# Designing a nanobody against antibiotic biosynthesis monooxygenase from Streptosporangiaceae

Target sequence: MTVRVLLRYRGSEDEIGAAFHTISRKLQGTPGLLGSELWRDIGDSRAFVVSSEWTSREAFDTWERGPDHKATTQPLRPYHDSAGGRAFELVEVVAAYR

Starting nanobody, numbered sequentially along the chain: QVQLQESGGGLVQAGGSLRLSCAASGSITVIAAAGWYRQAPGKEREFVAGINYFNGTDYADSVKGRFTISRDNAKNTVYLQMNSLKPEDTAVYYCAVSDFFITGVGRDIEGELDYWGQGTQVTVSS

Structure prediction before any mutation:
Amino acid sequence: MTVRVLLRYRGSEDEIGAAFHTISRKLQGTPGLLGSELWRDIGDSRAFVVSSEWTSREAFDTWERGPDHKATTQPLRPYHDSAGGRAFELVEVVAAYR
Amino acid sequence: QVQLQESGGGLVQAGGSLRLSCAASGSITVIAAAGWYRQAPGKEREFVAGINYFNGTDYADSVKGRFTISRDNAKNTVYLQMNSLKPEDTAVYYCAVSDFFITGVGRDIEGELDYWGQGTQVTVSS
């Protein structure tokens, strides 16, 4: 089953956007990565979510445990938003309409 | 600017118990992942126990069934309950934590743990 990984960030759109693009270029061709998006909260212009979609939990786990995970994600780590209790979500897609 | 304060180590007889604590303070707002590691004299540091953001846990084979890792996010503290201690458990025990969310646990995430304590000595006498 496909999975979504959601990580919350806070900061300026310009800095978070630049970091997101840097990370996304490094992730091109990652086995099992289907895509990623940067979301800006409509009600809070400094609140962001990075959403990535993976073919399986195992594909995500393999990448996360890989030697490049920390270095690849580093550009966003200064903006990590741990407030509010939902800073990291990992979910399976159990139903979808296109 | 993150400080880890380890406590609870000491001298104990074989078969006894100790509870190690690792309290995080400073700029850290959440312990997202944590682990305990140990180093005996003349040996390399080895993984003991780990806990991830979702409370998934892993243990070294040598401590399974005797040691329990836990976390109290309200206190920003990680614990290691050590029961049925053996002389071979004698080592300096280090806690390590990350405030970045990862799903891995155990030795696979050691490089993701940015903050390390100075260690606390555990000595198990026969």

All structures and binding effects here are model predictions, so experiments might show something different.

## Variant 1: T29Y and D99G

What is the expected binding outcome of the nanobody changes T29Y and D99G?

Result: Probably much diminished binding. In the starting design, T29 in the CDR1 loop hydrogen-bonds to target S82, and the backbone of D99 in CDR3 bonds to target H80. The variant has no reliable pose. Tyrosine's bulk or glycine's flexibility could be responsible.

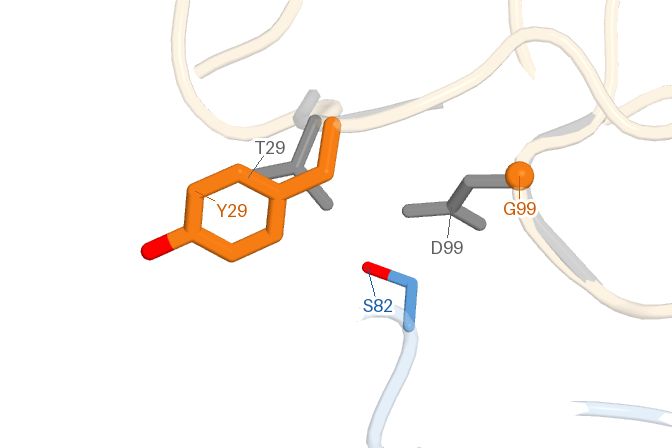
T29Y and D99G overlaid on the earlier pose near target S82, with old side chains gray, new ones orange and target residues blue. Here and below, any dashes link polar atoms that lie close in one sampled model; only those that persist from model to model count as bonds in the text.

## Variant 2: D99K and D108S

How would you summarise the binding consequence of D99K with D108S?

Result: Greatly reduced predicted binding. The model cannot place this variant with confidence. Serine cannot keep the salt bridge from CDR3's D108 to target R65, and lysine reverses the charge at 99, which may suit this arginine-rich surface poorly.

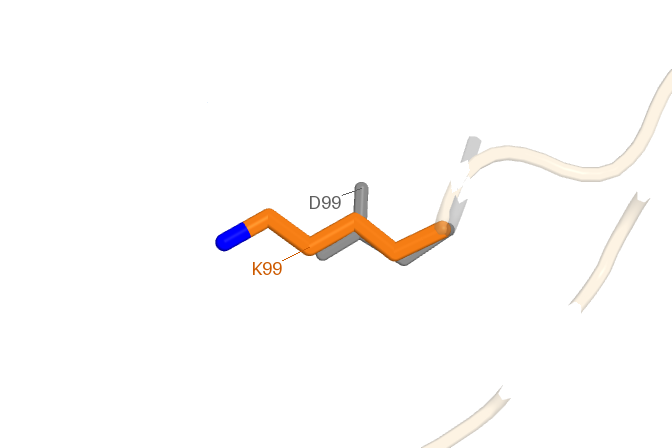
D99K overlaid on the earlier pose, with no target residue close enough to draw.

## Variant 3: F100N and G104Y

Do F100N and G104Y make a stronger binder, a weaker binder, or no difference?

Result: A stronger predicted binder. In CDR3, F100 packed against target T73, R77 and H80. N100 instead hydrogen-bonds to H69 and T73 and rests against K70 and R77, a polar patch that plausibly suits an amide. Y104 trades glycine's backbone bond to target E64 for packing against E64 and R65. Either change could drive the gain, and both carry forward into the best design so far.

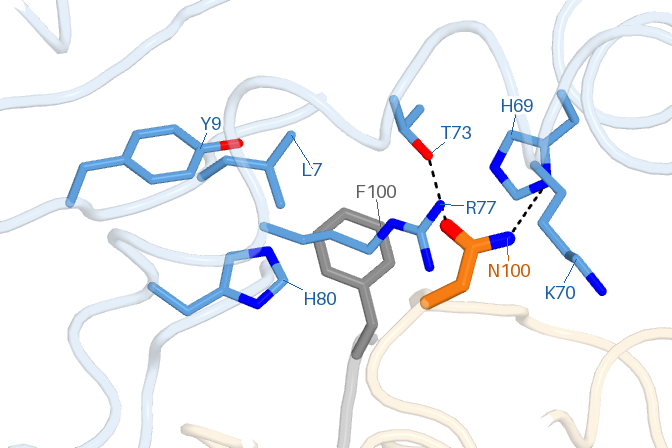
F100N among target residues including H69, K70, T73, R77 and H80.

## Variant 4: Y53L and D99Q

What should we expect from Y53L with D99Q?

Result: Probably far poorer binding. In the best design so far, Y53 in CDR2 hydrogen-bonds to the target backbone at G85 and A87 and packs against F88, while D99 pairs with target R77. Leucine lacks the ring and hydroxyl, glutamine lacks the charge, and no dependable pose emerges.

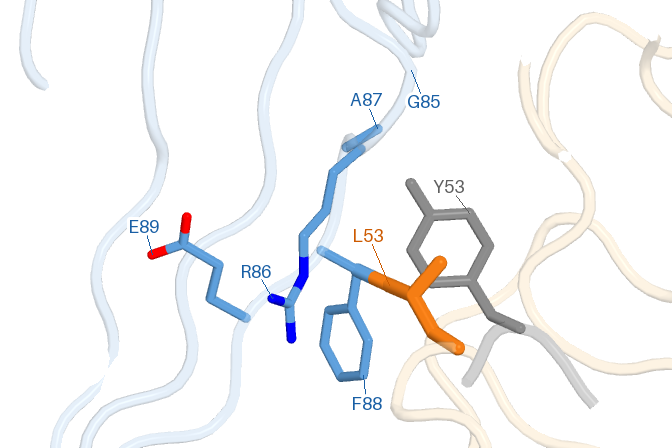
Y53L beside target G85 through E89.

## Variant 5: T29S and D99Y

What do T29S and D99Y mean for binding?

Result: Sharply reduced predicted binding. T29 bonds to target S82 and the backbone of R77. Serine keeps its hydroxyl, whereas tyrosine removes the charge at 99 and adds bulk. The docking becomes uncertain, so neither change can be singled out.

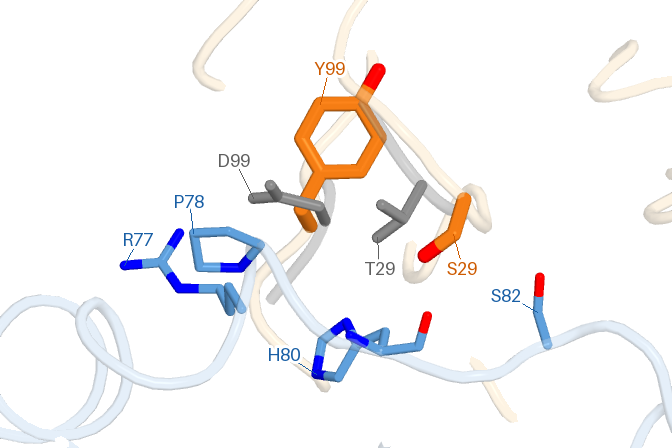
T29S and D99Y overlaid on the earlier pose near target R77, P78, H80 and S82.

## Variant 6: F54I and F101L

Stronger, weaker or unchanged: where do F54I and F101L belong?

Result: A much weaker predicted binder. F54 in CDR2 lies against target F88 and L90, and F101 in CDR3 nestles among target L7, H80, A87 and F88. Both replacements remain hydrophobic, yet no convincing complex forms, suggesting that shape matters at one or both sites.

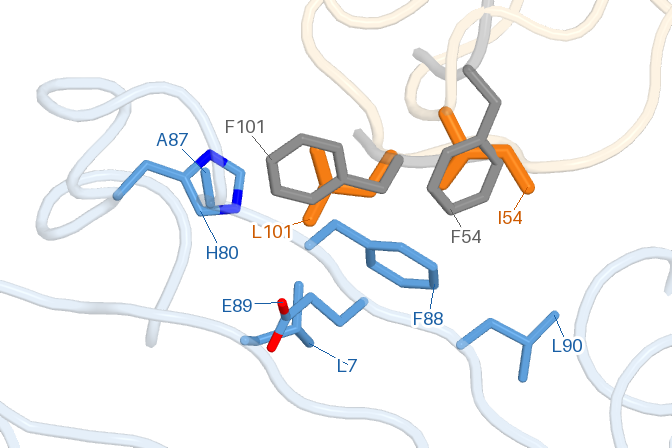
F54I and F101L near target L7, H80 and A87 through L90.

## Variant 7: Y53F and T103K

What outcome is likely for Y53F with T103K?

Result: Probably severely diminished binding. T103 in CDR3 hydrogen-bonds to target E64 and packs against E64 and F88. Lysine complements glutamate's charge but may be too long here, and F53 lacks the hydroxyl for bonding to the target backbone. The binding mode is left unresolved.

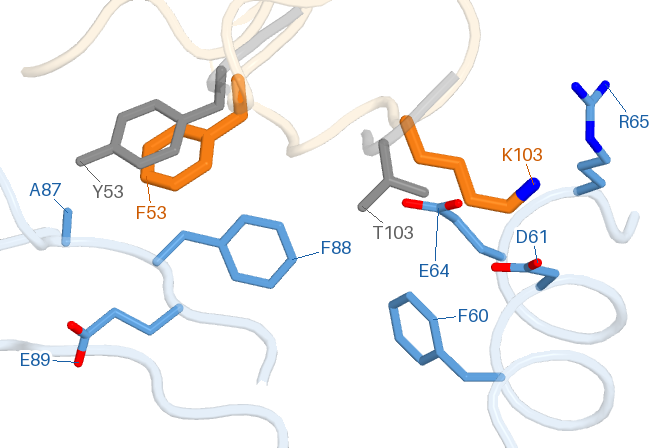
Y53F and T103K overlaid on the earlier pose near target residues including E64, A87 and F88.

## Variant 8: Y53H and Y104F

How would you sum up the effect of Y53H and Y104F?

Result: Reduced predicted binding. H53 still packs against target F88, but bonds to that residue's backbone in place of G85 and A87. F104 retains tyrosine's packing on target E64 and R65. This points tentatively to position 53, though neither change is tested alone.

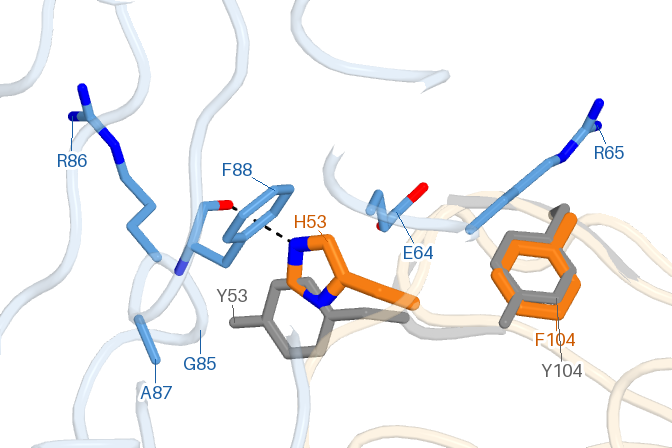
Y53H and Y104F with target E64, R65 and G85 through F88.

## Variant 9: I102R and D108E

Is the variant with I102R and D108E stronger, weaker or the same?

Result: A far weaker predicted binder. I102 in CDR3 only grazes target E64 and H69, and E108 keeps the charge that pairs with target R65. Even so, the pose becomes unreliable, which these contacts do not explain.

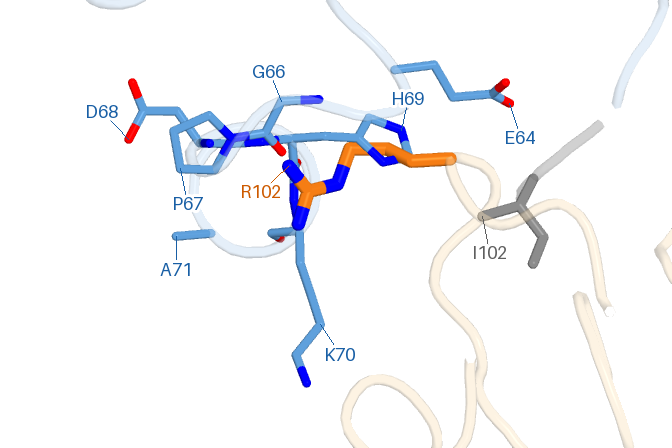
I102R overlaid on the earlier pose near target E64 and G66 through A71.

## Variant 10: F101V and E112D

How is binding expected to respond to F101V and E112D?

Result: Probably a large loss. The model finds no settled arrangement. E112 in CDR3 only brushes target H69 and K70, so the likelier cause is valine being too small to cover the hydrophobic patch under F101.

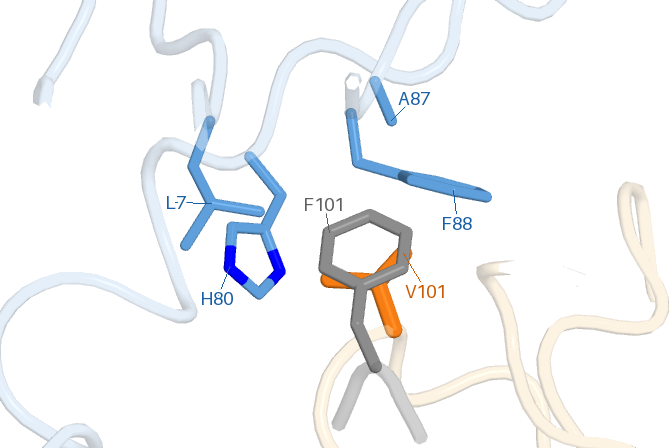
F101V facing target L7, H80, A87 and F88.

## Variant 11: F101K and G111D

What is the binding consequence of F101K with G111D?

Result: Strongly reduced predicted binding. Lysine brings charge to a position that faces target L7 and F88. Aspartate may constrain CDR3 where the backbone of G111 bonds to target K70. Either could account for the lack of a trustworthy pose.

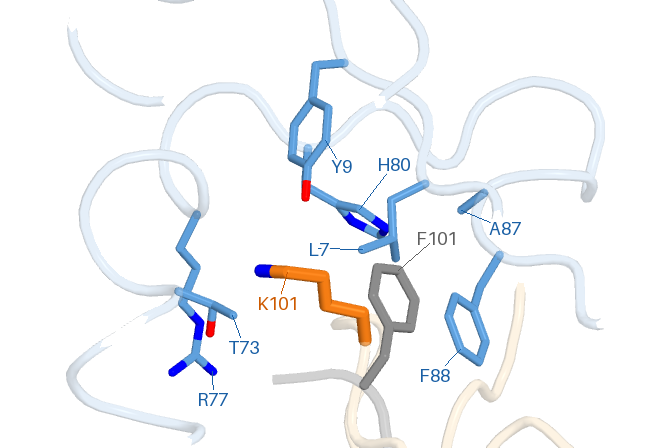
F101K among target residues including L7, H80, A87 and F88.

## Variant 12: T29S and I102S

Would you class T29S with I102S as stronger, weaker or unchanged?

Result: A much weaker predicted binder. S29 retains a hydroxyl and I102 had little contact with the target, yet the complex becomes ill-defined. The contacts offer no clear reason, although isoleucine might help shape CDR3.

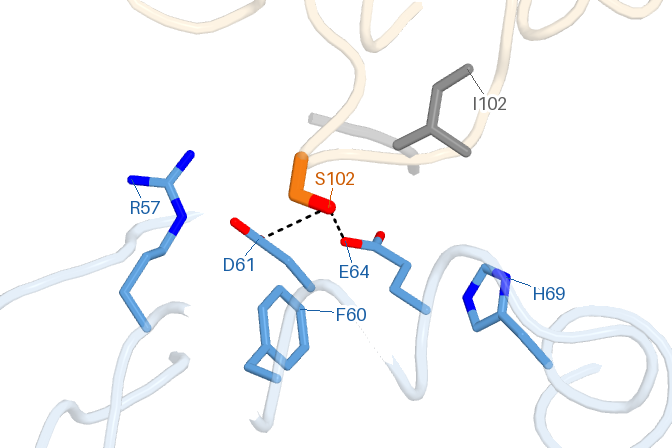
I102S near target R57, F60, D61, E64 and H69.

## Variant 13: V30Q and D99E

What is the likely outcome of V30Q with D99E?

Result: Probably greatly diminished binding. V30 in CDR1 packs against target H80 and S82, and glutamine is longer and more polar. E99 keeps the charge that pairs with target R77 but extends its reach. No credible pose results, perhaps because one or both fit poorly.

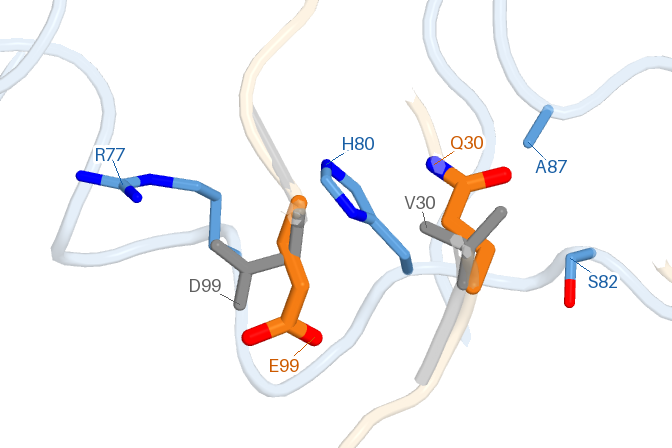
V30Q and D99E overlaid on the earlier pose near target R77, H80, S82 and A87.

## Variant 14: T29N and S98T

In short, what do T29N and S98T do to binding?

Result: Enhanced predicted binding. N29 exchanges threonine's bond to the target's R77 backbone for bonds to the P78 and H80 backbone, packs against H80 and keeps the backbone bond to S82. An amide seems well suited to this exposed main chain. Position 98 in CDR3 makes no lasting target contact before or after, but could act indirectly. Both changes join the best design so far.

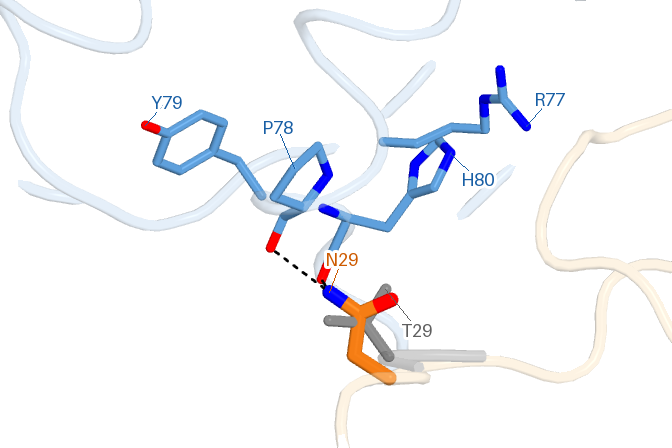
T29N beside target R77 through H80.

## Variant 15: F54L and N55G

Where do F54L and N55G fall: stronger, weaker or no change?

Result: A stronger predicted binder. F54 now lies against target F88 and E89, whereas L54 meets F88 and L90, a more hydrophobic pairing. Neither residue at 55 steadily touches the target, though glycine may let CDR2 adjust. Y53 gains a bond to the target's R86 backbone, while D99 and D114 lose their salt bridges to target R77 and G111 its bond to K70. Both changes carry forward.

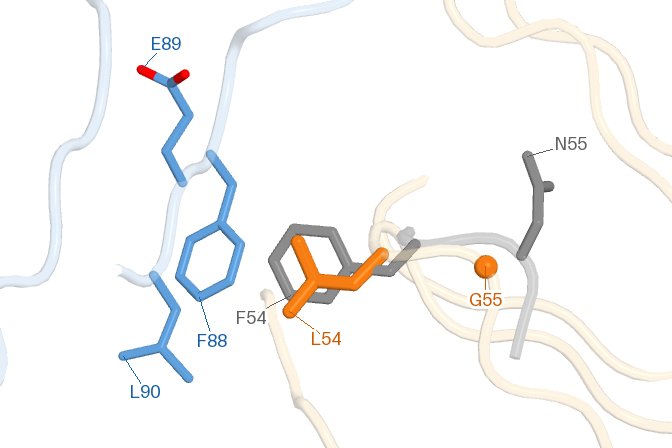
F54L and N55G near target F88, E89 and L90.

## Variant 16: V30N and N100E

What binding outcome do you expect from V30N and N100E?

Result: Probably far poorer binding. E100 forms a salt bridge with target R77 but gives up asparagine's packing on K70 and R77. N30 keeps valine's contact with target S82 but loses H80, and neighbouring N29 lets go of P78 and H80. New salt bridges to R77, including one from D99, apparently cannot make up for these losses.

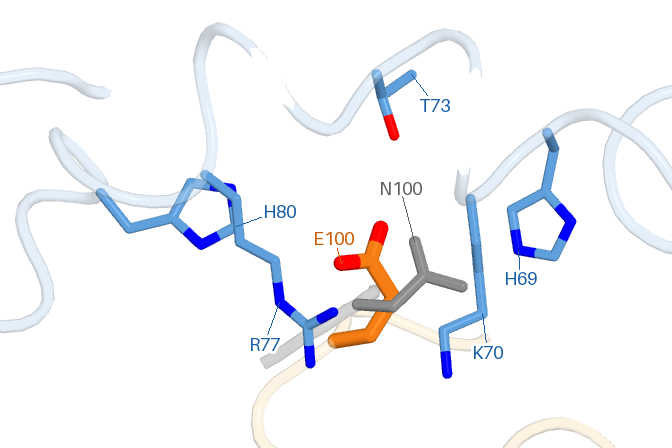
N100E with target H69, K70, T73, R77 and H80.

## Variant 17: Y53N and Y104S

How would you describe the effect of Y53N with Y104S?

Result: Greatly reduced predicted binding. Y53 bonds to the target backbone from G85 to A87 and packs against A87 and F88, while Y104 lies on target E64 and R65. The smaller replacements probably cannot span these surfaces, and the nanobody's placement becomes uncertain.

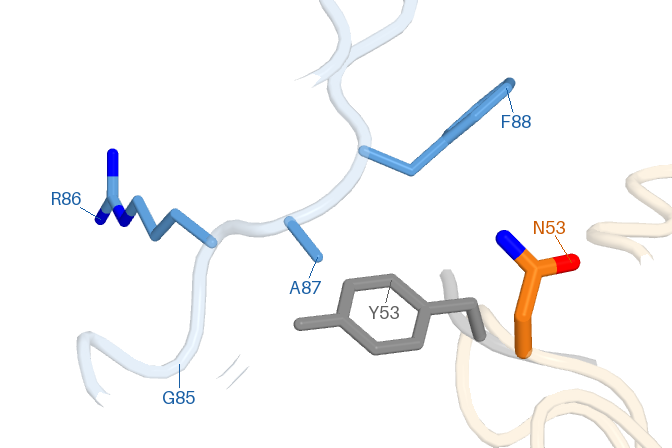
Y53N beside target G85 through F88.

## The final design

The best design overall is variant 15, which combines T29N, F54L, N55G, S98T, F100N and G104Y. It has a confidently modelled interface and is predicted to bind far better than the start.

Final sequence: QVQLQESGGGLVQAGGSLRLSCAASGSINVIAAAGWYRQAPGKEREFVAGINYLGGTDYADSVKGRFTISRDNAKNTVYLQMNSLKPEDTAVYYCAVTDNFITYVGRDIEGELDYWGQGTQVTVSS

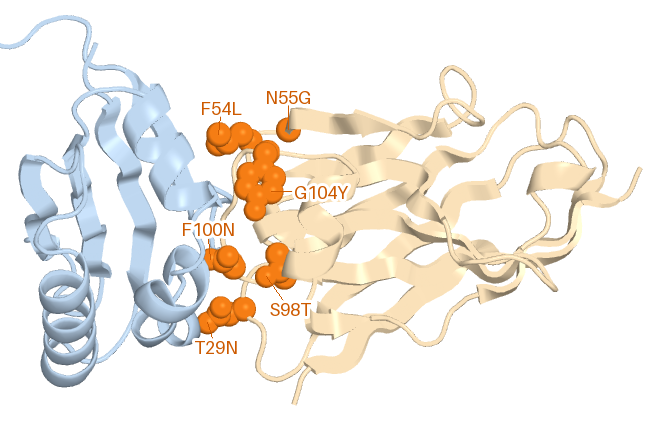
The final complex, with the target pale blue, the nanobody pale orange and side chains that differ from the start as orange spheres.

## What this target wants from a binder

The predictions favor hydrophobic packing around target F88, using nanobody F101, Y53 and L54, with V30 against target H80 and S82. They favor hydrogen bonds to exposed target backbone, from N29 to P78 and H80 and from Y53 to G85 through A87.

On the target's charged helices, they favor a neutral amide at nanobody position 100 beside K70 and R77, a compact T103 bonding to E64, and a ring at 104 over E64 and R65. Nanobody D108 and D114 supply negative charges opposite target R65 and K70.

The predictions argue against replacing nanobody Y53, D99, F101 or I102, putting polar residues at 30, or pursuing salt bridges at the expense of packing. Every variant carries a pair of changes, so these preferences for individual positions remain inferences.